The target is UPF0122 protein GX807_03210 from an Erysipelotrichia bacterium.

Target sequence: MSELENIILANKLLEVYGDLLTSNQKAIMSDYYAYNLSFAEIAKNRKISRAAVSDSLKKSLLKLENFENKLQIIKNNGQILKDLEQLEMLSKDVQILELINKIKGMM

Starting nanobody, numbered sequentially: QVQLQESGGGLVQTGGSLRLSCKASGRIRNIFIMAWSRQAPGKQREFVASIVEFIDYTYYSGSVKGRFTVSRDNAKETVYLQMNDLKPEDSAVYYCAARNLYIGDGSEGGFDYWGRGTQVTVSS

This is the structural model for those sequences.
């Protein structure tokens, strides 16, 4: 039910804040949420226990969630994108539409 | 601290349409998932649709896909459920639900907050 939402949210958090994690934390997060590896596969590949994989994921998610709770980059960008889409619907000016697309690209 | 208020329920004929609203209030800063569920008399509550806030992602149960649309209006802090081509089996109390941005280890998905529900009745 909410597993797919969790995967989408985790990957978005990783996209926006992943560089604020340690290299090992980011790698394990990517293995699980982006590459769909199991705890067992990650543990084997990285030569750590399954418990260590689980602990790393849990700590990394708490970090990423705290970054968004405080900085709200995902929330603010989502709101800005929705406003830009509304401006696209209101304008027929090619120069304005090109500027809107440029702003979207910067996000 | 989050309050959810559903509205828009009522009586409609088969093939008709209704739009439900769910307004969120209180400490909604960390709400990232909103959903609709429904419960018919004598049946278990079932998932209908969800939306991940501020990311363009929606998901529907098989029984409503293609007929129902979930959407949101951030300015009004409101989520909508547009229900088209209604059938008698859609009759239920419809509940709005919300979840904070908390994934844990990815194994648990519940909703933290629930509304009181709004009745939808589809007549033959």
């Amino acid at each position: 039910m909410s597993e797919l939402e969790n995967i989408i949210l985790a990957n978005k958090l990783l996209e926006v804040y992943g560089d604020l994690l340690t290299s090992n934390q980011k790698a394990i997060m990517s293995d699980y949420y982006a590459y769909n590896l199991s705890f067992a596969e990650i543990a084997k590949n990285r030569k750590i226990s399954r418990a260590a994989v689980s602990d790393s994921l849990k700590k990394s998610l708490l970090k990423l969630e705290n970054f968004e709770n405080k900085l709200q980059i995902i929330k603010n960008n989502g709101q800005i994108l929705k406003d830009l889409e509304q401006l696209e619907m209101l304008s027929k000016d090619v120069q304005i539409l090109e500027l809107i697309n440029k702003i979207k690209g910067m996000m | 601290q989050v309050q959810l208020q559903e509205s828009g329920g009522g009586l409609v004929q088969t093939g008709g349409s209704l739009r439900l609203s769910c307004k969120a209030s209180g400490r909604i800063r960390n709400i990232f998932i909103m959903a609709w569920s429904r419960q018919a008399p004598g049946k278990q509550r079932e998932f209908v649709a969800s939306i991940v806030e501020f990311i363009d992602y929606t998901y529907y149960s098989g029984s409503v896909k293609g007929r129902f649309t979930v959407s949101r209006d951030n300015a009004k802090e409101t989520v909508y459920l547009q229900m088209n081509d209604l059938k008698p089996e859609d009759s239920a109390v419809y509940y709005c639900a919300a979840r904070n941005l908390y994934i844990g280890d990815g194994s648990e998905g519940g909703f933290d907050y629930w509304g009181r529900g709004t009745q939808v009745t589809v007549s033959s």

All structures and binding effects here are computed rather than measured.

## Candidate 1

If the binder takes on Y57→R/G106→K, its engagement is predicted to be severely impaired. Y57 in CDR2 rests against target L4, E5 and I8, while G106 in CDR3 only grazes the target. The variant cannot be placed reliably. A charge may suit that partly hydrophobic patch poorly, but either mutation could be responsible.

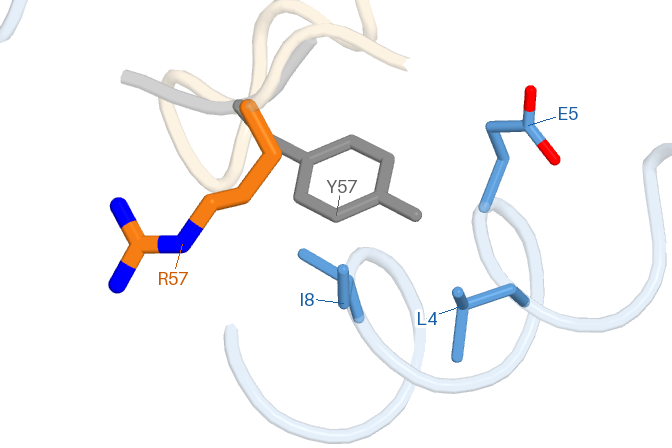
Y57→R overlaid on the earlier pose, with the old side chain gray, the new one orange, and target L4, E5 and I8 blue. Dashes in these pictures mark polar contacts in a single prediction; the text goes by what most predictions agree on, which may be fewer bonds.

## Candidate 2

With F54→L/I103→L, predicted affinity is roughly maintained. The binder shifts: CDR2 position 54 trades target Q79 for E68 and I74, and CDR3 position 103 leaves target N6, L9 and A10 for L57 and K58. New contacts seem to offset lost ones, and the starting design remains the incumbent.

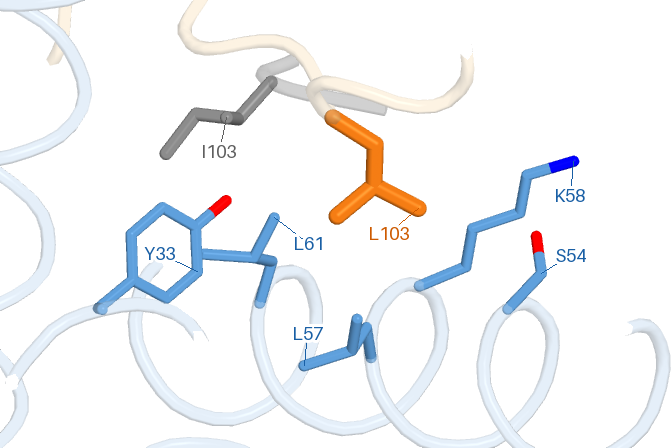
I103→L in the new pose, near target L57, K58 and L61.

## Candidate 3

F32→M/F54→M/Y102→L/G109→I is computed to be very unfavorable for binding. It removes aromatic rings from every CDR, including F32 against target E68, I74 and K75, and no dependable pose emerges. Flexible methionines may replace rigid rings poorly, although nothing here isolates them.

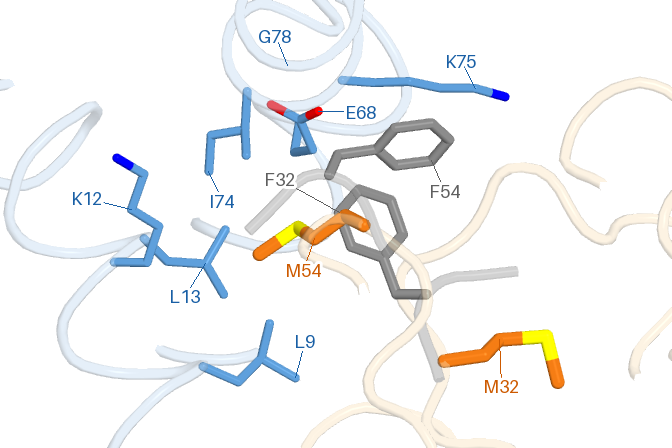
F54→M and F32→M near target E68, I74 and K75.

## Candidate 4

The modeled complex suggests that F32→Y/E53→D/L101→Y/Y102→L tightens binding. In CDR1, Y32 keeps a ring against target E68 and K75 and, now carrying a hydroxyl, hydrogen-bonds to E68. Binder D53 forms a salt bridge with target K82, where E53 had no stable partner.

In CDR3, Y101 lies against target E65, while L102 takes over the contact with target L13 from position 101 and bonds to E65 through its backbone. The credit cannot be divided, and all four mutations enter the incumbent.

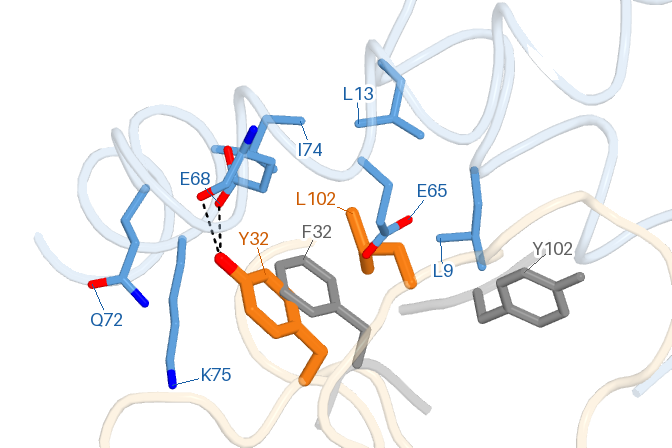
F32→Y and Y102→L with target L13, E65, E68 and K75.

## Candidate 5

Adding Y32→H/I103→K/G104→T is expected to impair engagement severely. In the incumbent, Y32 bonds to target E68, I103 sits against target N6, A10 and L61, and the backbone at 103 and 104 bonds to target E65. The variant has no trustworthy pose. Lysine in that largely nonpolar site is a plausible cause.

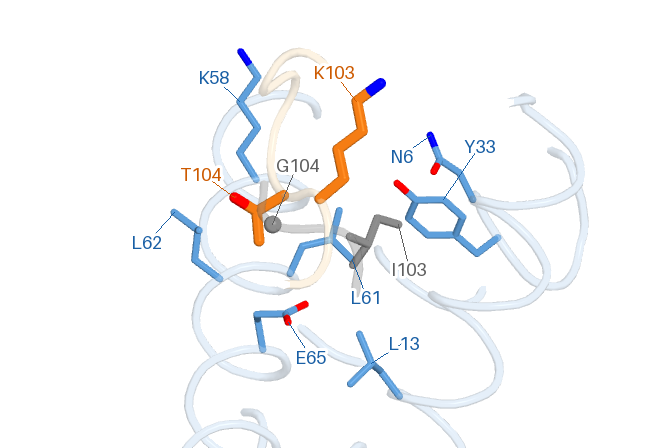
I103→K and G104→T overlaid on the earlier pose, near target N6, L61 and E65.

## Candidate 6

With S50→A, predicted affinity worsens. S50 in CDR2 only brushes target M1 and E5, and alanine makes no lasting contact. The hydroxyl, which bonds to E5 in the starting design, may still help, but such faint contacts do not fully explain the loss.

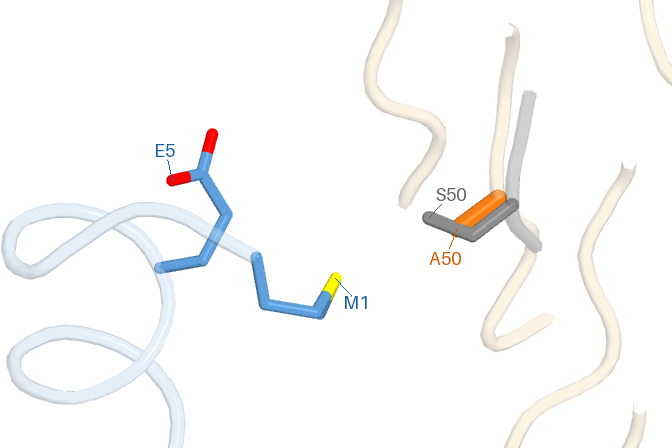
S50→A beside target M1 and E5.

## Candidate 7

N30→F/F54→G/L102→Y/D105→S is about neutral for predicted binding. Glycine gives up most of the packing of F54 against target I74, K75 and G78, while Y102 reaches target L9, L13 and I74, perhaps compensating. Binder F30 stays peripheral, and S105 keeps the contact with target L62. The incumbent stays.

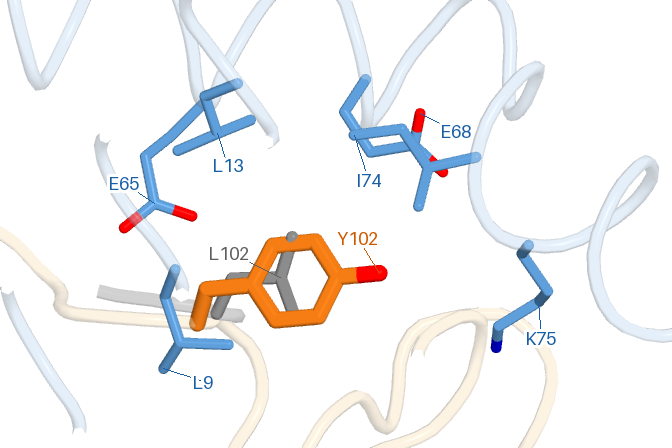
L102→Y among target L9, L13 and I74.

## Candidate 8

Modeling suggests that I103→K alone greatly loosens binding. The packing against target N6, A10 and L61 fades, the backbone bond to target E65 goes, and the binder shifts. Burying a charge here is probably too costly, which could also account for candidate 5.

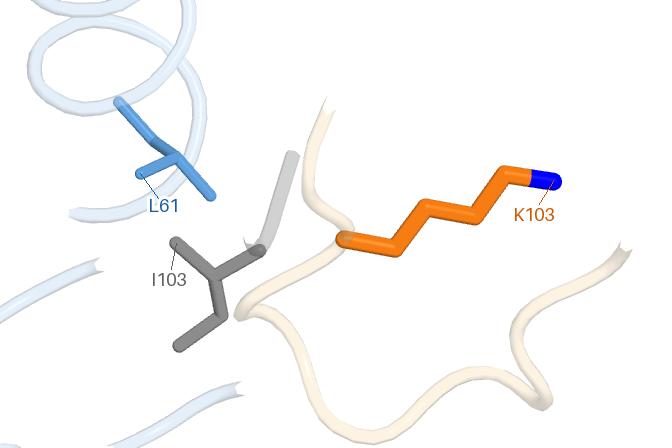
I103→K in the new pose, beside target L61.

## Candidate 9

If the binder takes on D105→N, its engagement is expected to weaken. This CDR3 residue loses its hold on target L62, and binder Y101 and I103 lose packing against target E65 and N6, respectively. Charge alone is a doubtful explanation, since serine is tolerated here among the mutations of candidate 7.

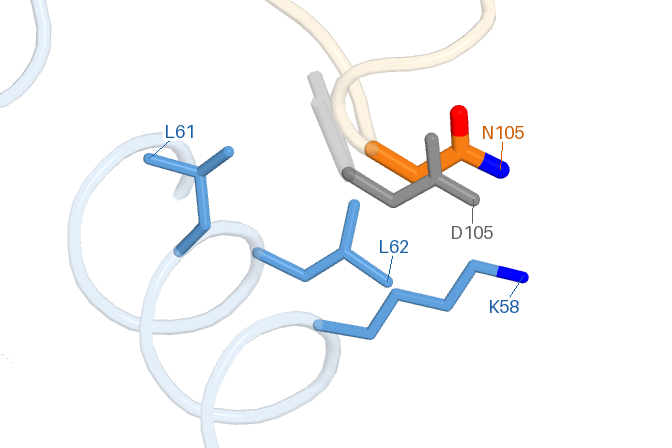
D105→N near target K58, L61 and L62.

## Candidate 10

With Y101→R, computed affinity drops. Arginine next to target E65 looks attractive, yet it forms no salt bridge and only skims the residue that tyrosine leans on. Binder G104 also loses its backbone bond to E65. Packing apparently matters more here than opposite charge.

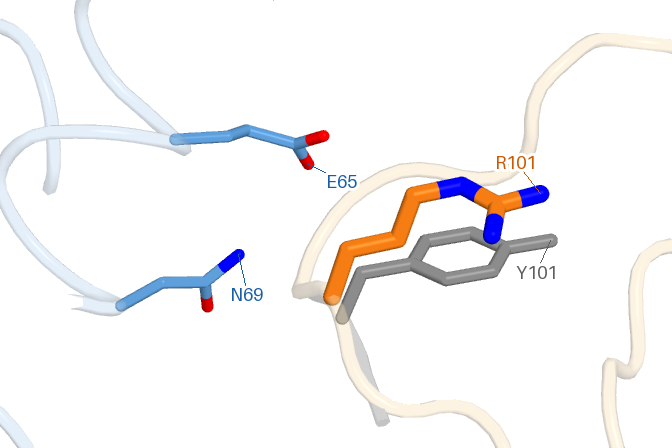
Y101→R beside target E65 and N69.

## Candidate 11

Y57→L/Y59→K/I103→V is predicted to be favorable for binding. L57 and V103 keep their predecessors' contacts and both add target L9, as does binder L102. K59 in CDR2 adds packing against target E5. Smaller aliphatic side chains may let the loops close around L9, outweighing the lost salt bridge between binder D53 and target K82. All three mutations carry forward.

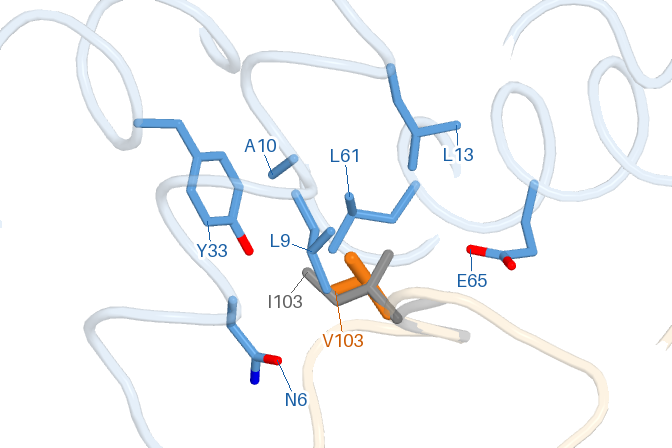
I103→V with target N6, L9, A10 and L61.

## Candidate 12

The modeled complex suggests that D56→W/G109→S tightens binding. CDR2 position 56 exchanges a salt bridge with target K82 for packing across target L81, K82 and E85. An indole can cover both leucine and the aliphatic stems of charged residues. It is the likelier contributor, since S109 in CDR3 merely grazes target M1, but the two are tested and kept together.

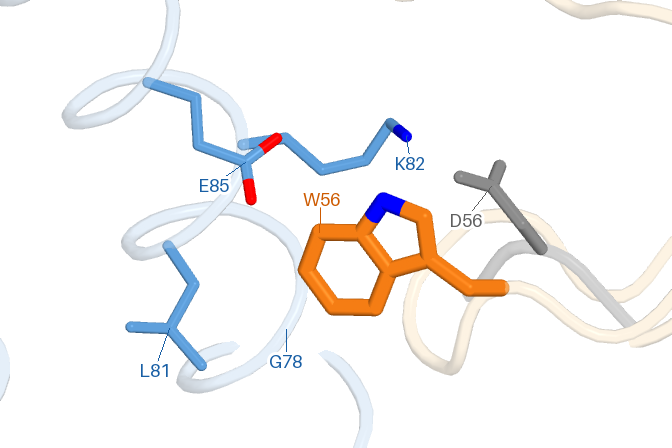
D56→W with target L81, K82 and E85.

## Candidate 13

Adding G106→Y is expected to enhance engagement. The tyrosine only lightly touches target E5, N6 and L9, so the benefit may be indirect, perhaps through a less flexible CDR3. Binder K59 gains a salt bridge with target E3, and the backbone bond of binder G104 moves from target E65 to N6. This becomes the incumbent.

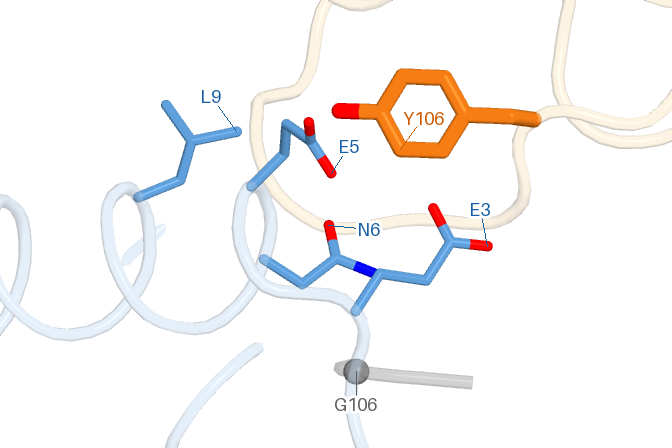
G106→Y in the new pose, near target E3, E5, N6 and L9.

## Candidate 14

With Y32→K/F54→Q, predicted affinity worsens. K32 bonds to target N69 in place of E68, and Q54 bonds to target Q79 but leaves I74. Binder I31 also loses its backbone bond to target K75. The new polar contacts apparently do not repay what the rings provide.

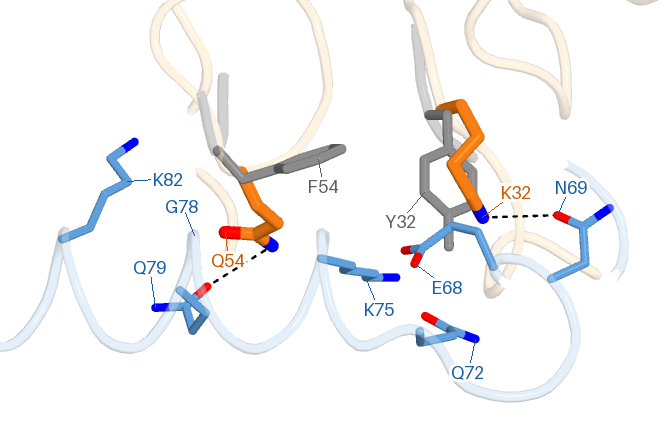
F54→Q and Y32→K with target E68, N69, K75 and Q79.

## Candidate 15

F54→I/L102→K is computed to be strongly unfavorable for binding. I54 still finds packing in a shifted pose, but K102 abandons target L9 and L13 and the backbone bond to target E65. Since position 54 varies without net cost in candidates 2 and 7, the charge at 102 is the stronger suspect.

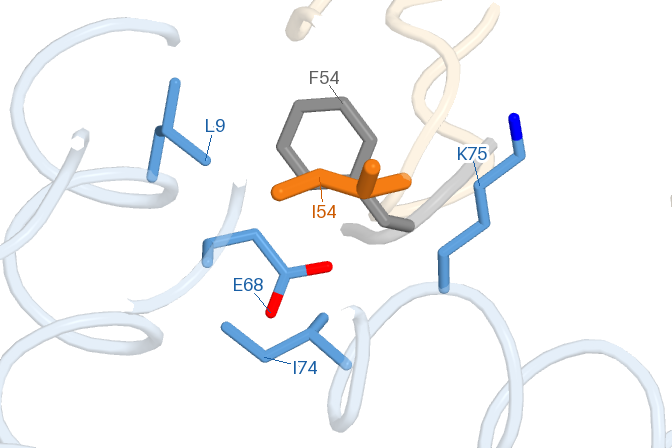
F54→I in the new pose, with target L9, E68, I74 and K75.

## Candidate 16

Modeling suggests that Y101→G/G104→P loosens binding sharply. Glycine removes the ring lying on target E65. Proline touches target L9 but loses the backbone bond to target N6. Both mutations change backbone flexibility, so a distorted CDR3 is a reasonable guess.

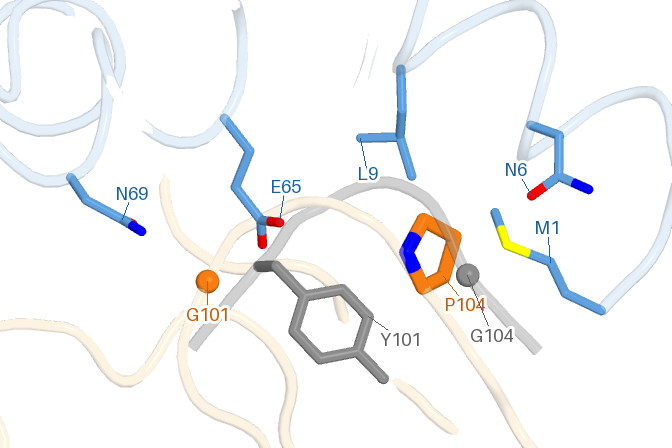
G104→P and Y101→G near target N6, L9 and E65.

## Candidate 17

If the binder takes on I28→T/R29→F/K59→Y/Y106→D, its engagement is predicted to suffer badly, and no reliable pose is found. Binder I28 is peripheral, but F29 cannot reproduce arginine's side-chain bond to target Q72. Y59 forfeits salt bridges with target E3 and E5, while D106 may be repelled by that same acidic stretch.

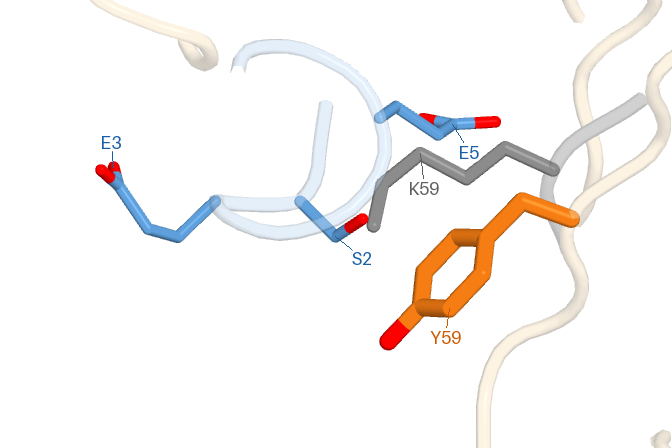
K59→Y beside target S2, E3 and E5.

## Candidate 18

With Y32→L/L57→E/Y106→H, predicted affinity falls steeply, and the binder again cannot be placed with confidence. Leucine lacks the hydroxyl that Y32 offers target E68, and E57 would bring a negative charge against target E5, I8 and L9. Either could hurt, as could replacing binder Y106.

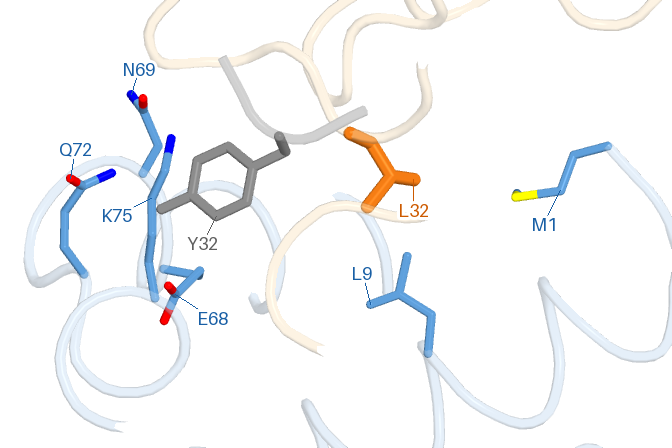
Y32→L near target E68, Q72 and K75.

## Candidate 19

R29→H is about neutral for predicted binding. This CDR1 residue loses its side-chain contacts with target Q72 but keeps its backbone bonds to target Q72 and K75, suggesting that the main chain does the work. The incumbent stays.

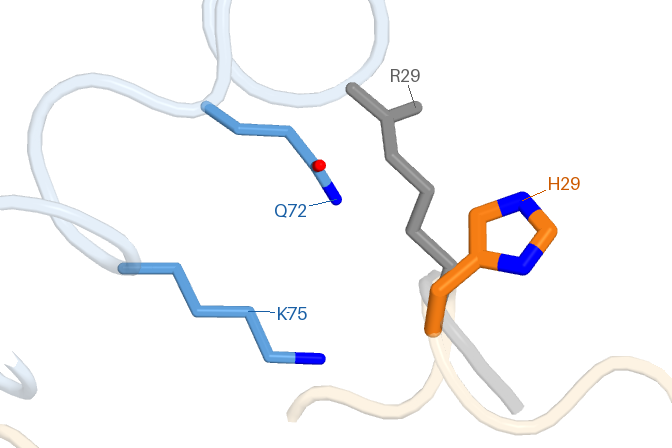
R29→H beside target Q72 and K75.

## What the predictions favor

The best design is candidate 13, with a confidently modeled interface and far better predicted binding than the start.

Final sequence: QVQLQESGGGLVQTGGSLRLSCKASGRIRNIYIMAWSRQAPGKQREFVASIVDFIWLTKYSGSVKGRFTVSRDNAKETVYLQMNDLKPEDSAVYYCAARNYLVGDYSESGFDYWGRGTQVTVSS

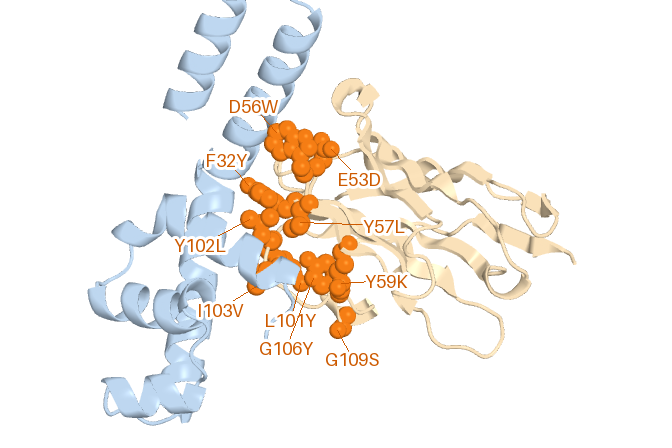
The final complex, with the target pale blue, the binder pale orange and side chains that differ from the start as orange spheres.

The predictions favor hydrophobic side chains at binder positions 57, 102 and 103, gathered around target L9 and nearby I8, A10, L13 and L61. Leucine, leucine and valine make the best combination tried. Around them, the favored binder uses aromatics: Y32 bonding to target E68, W56 across target L81 to E85, Y101 on target E65, and the more replaceable F54 by target I74 and K75. Its salt bridges pair K59 with target E3 and E5, and D53 with target K82.

Binder S50, D105 and Y106 are worth keeping despite their modest contacts, while position 29 accepts histidine. Avoid lysine at 103 and arginine at 101, each unfavorable on its own. Combined mutations also argue, less directly, against charge at 57 or 102, proline at 104 and giving up the tyrosine at 32.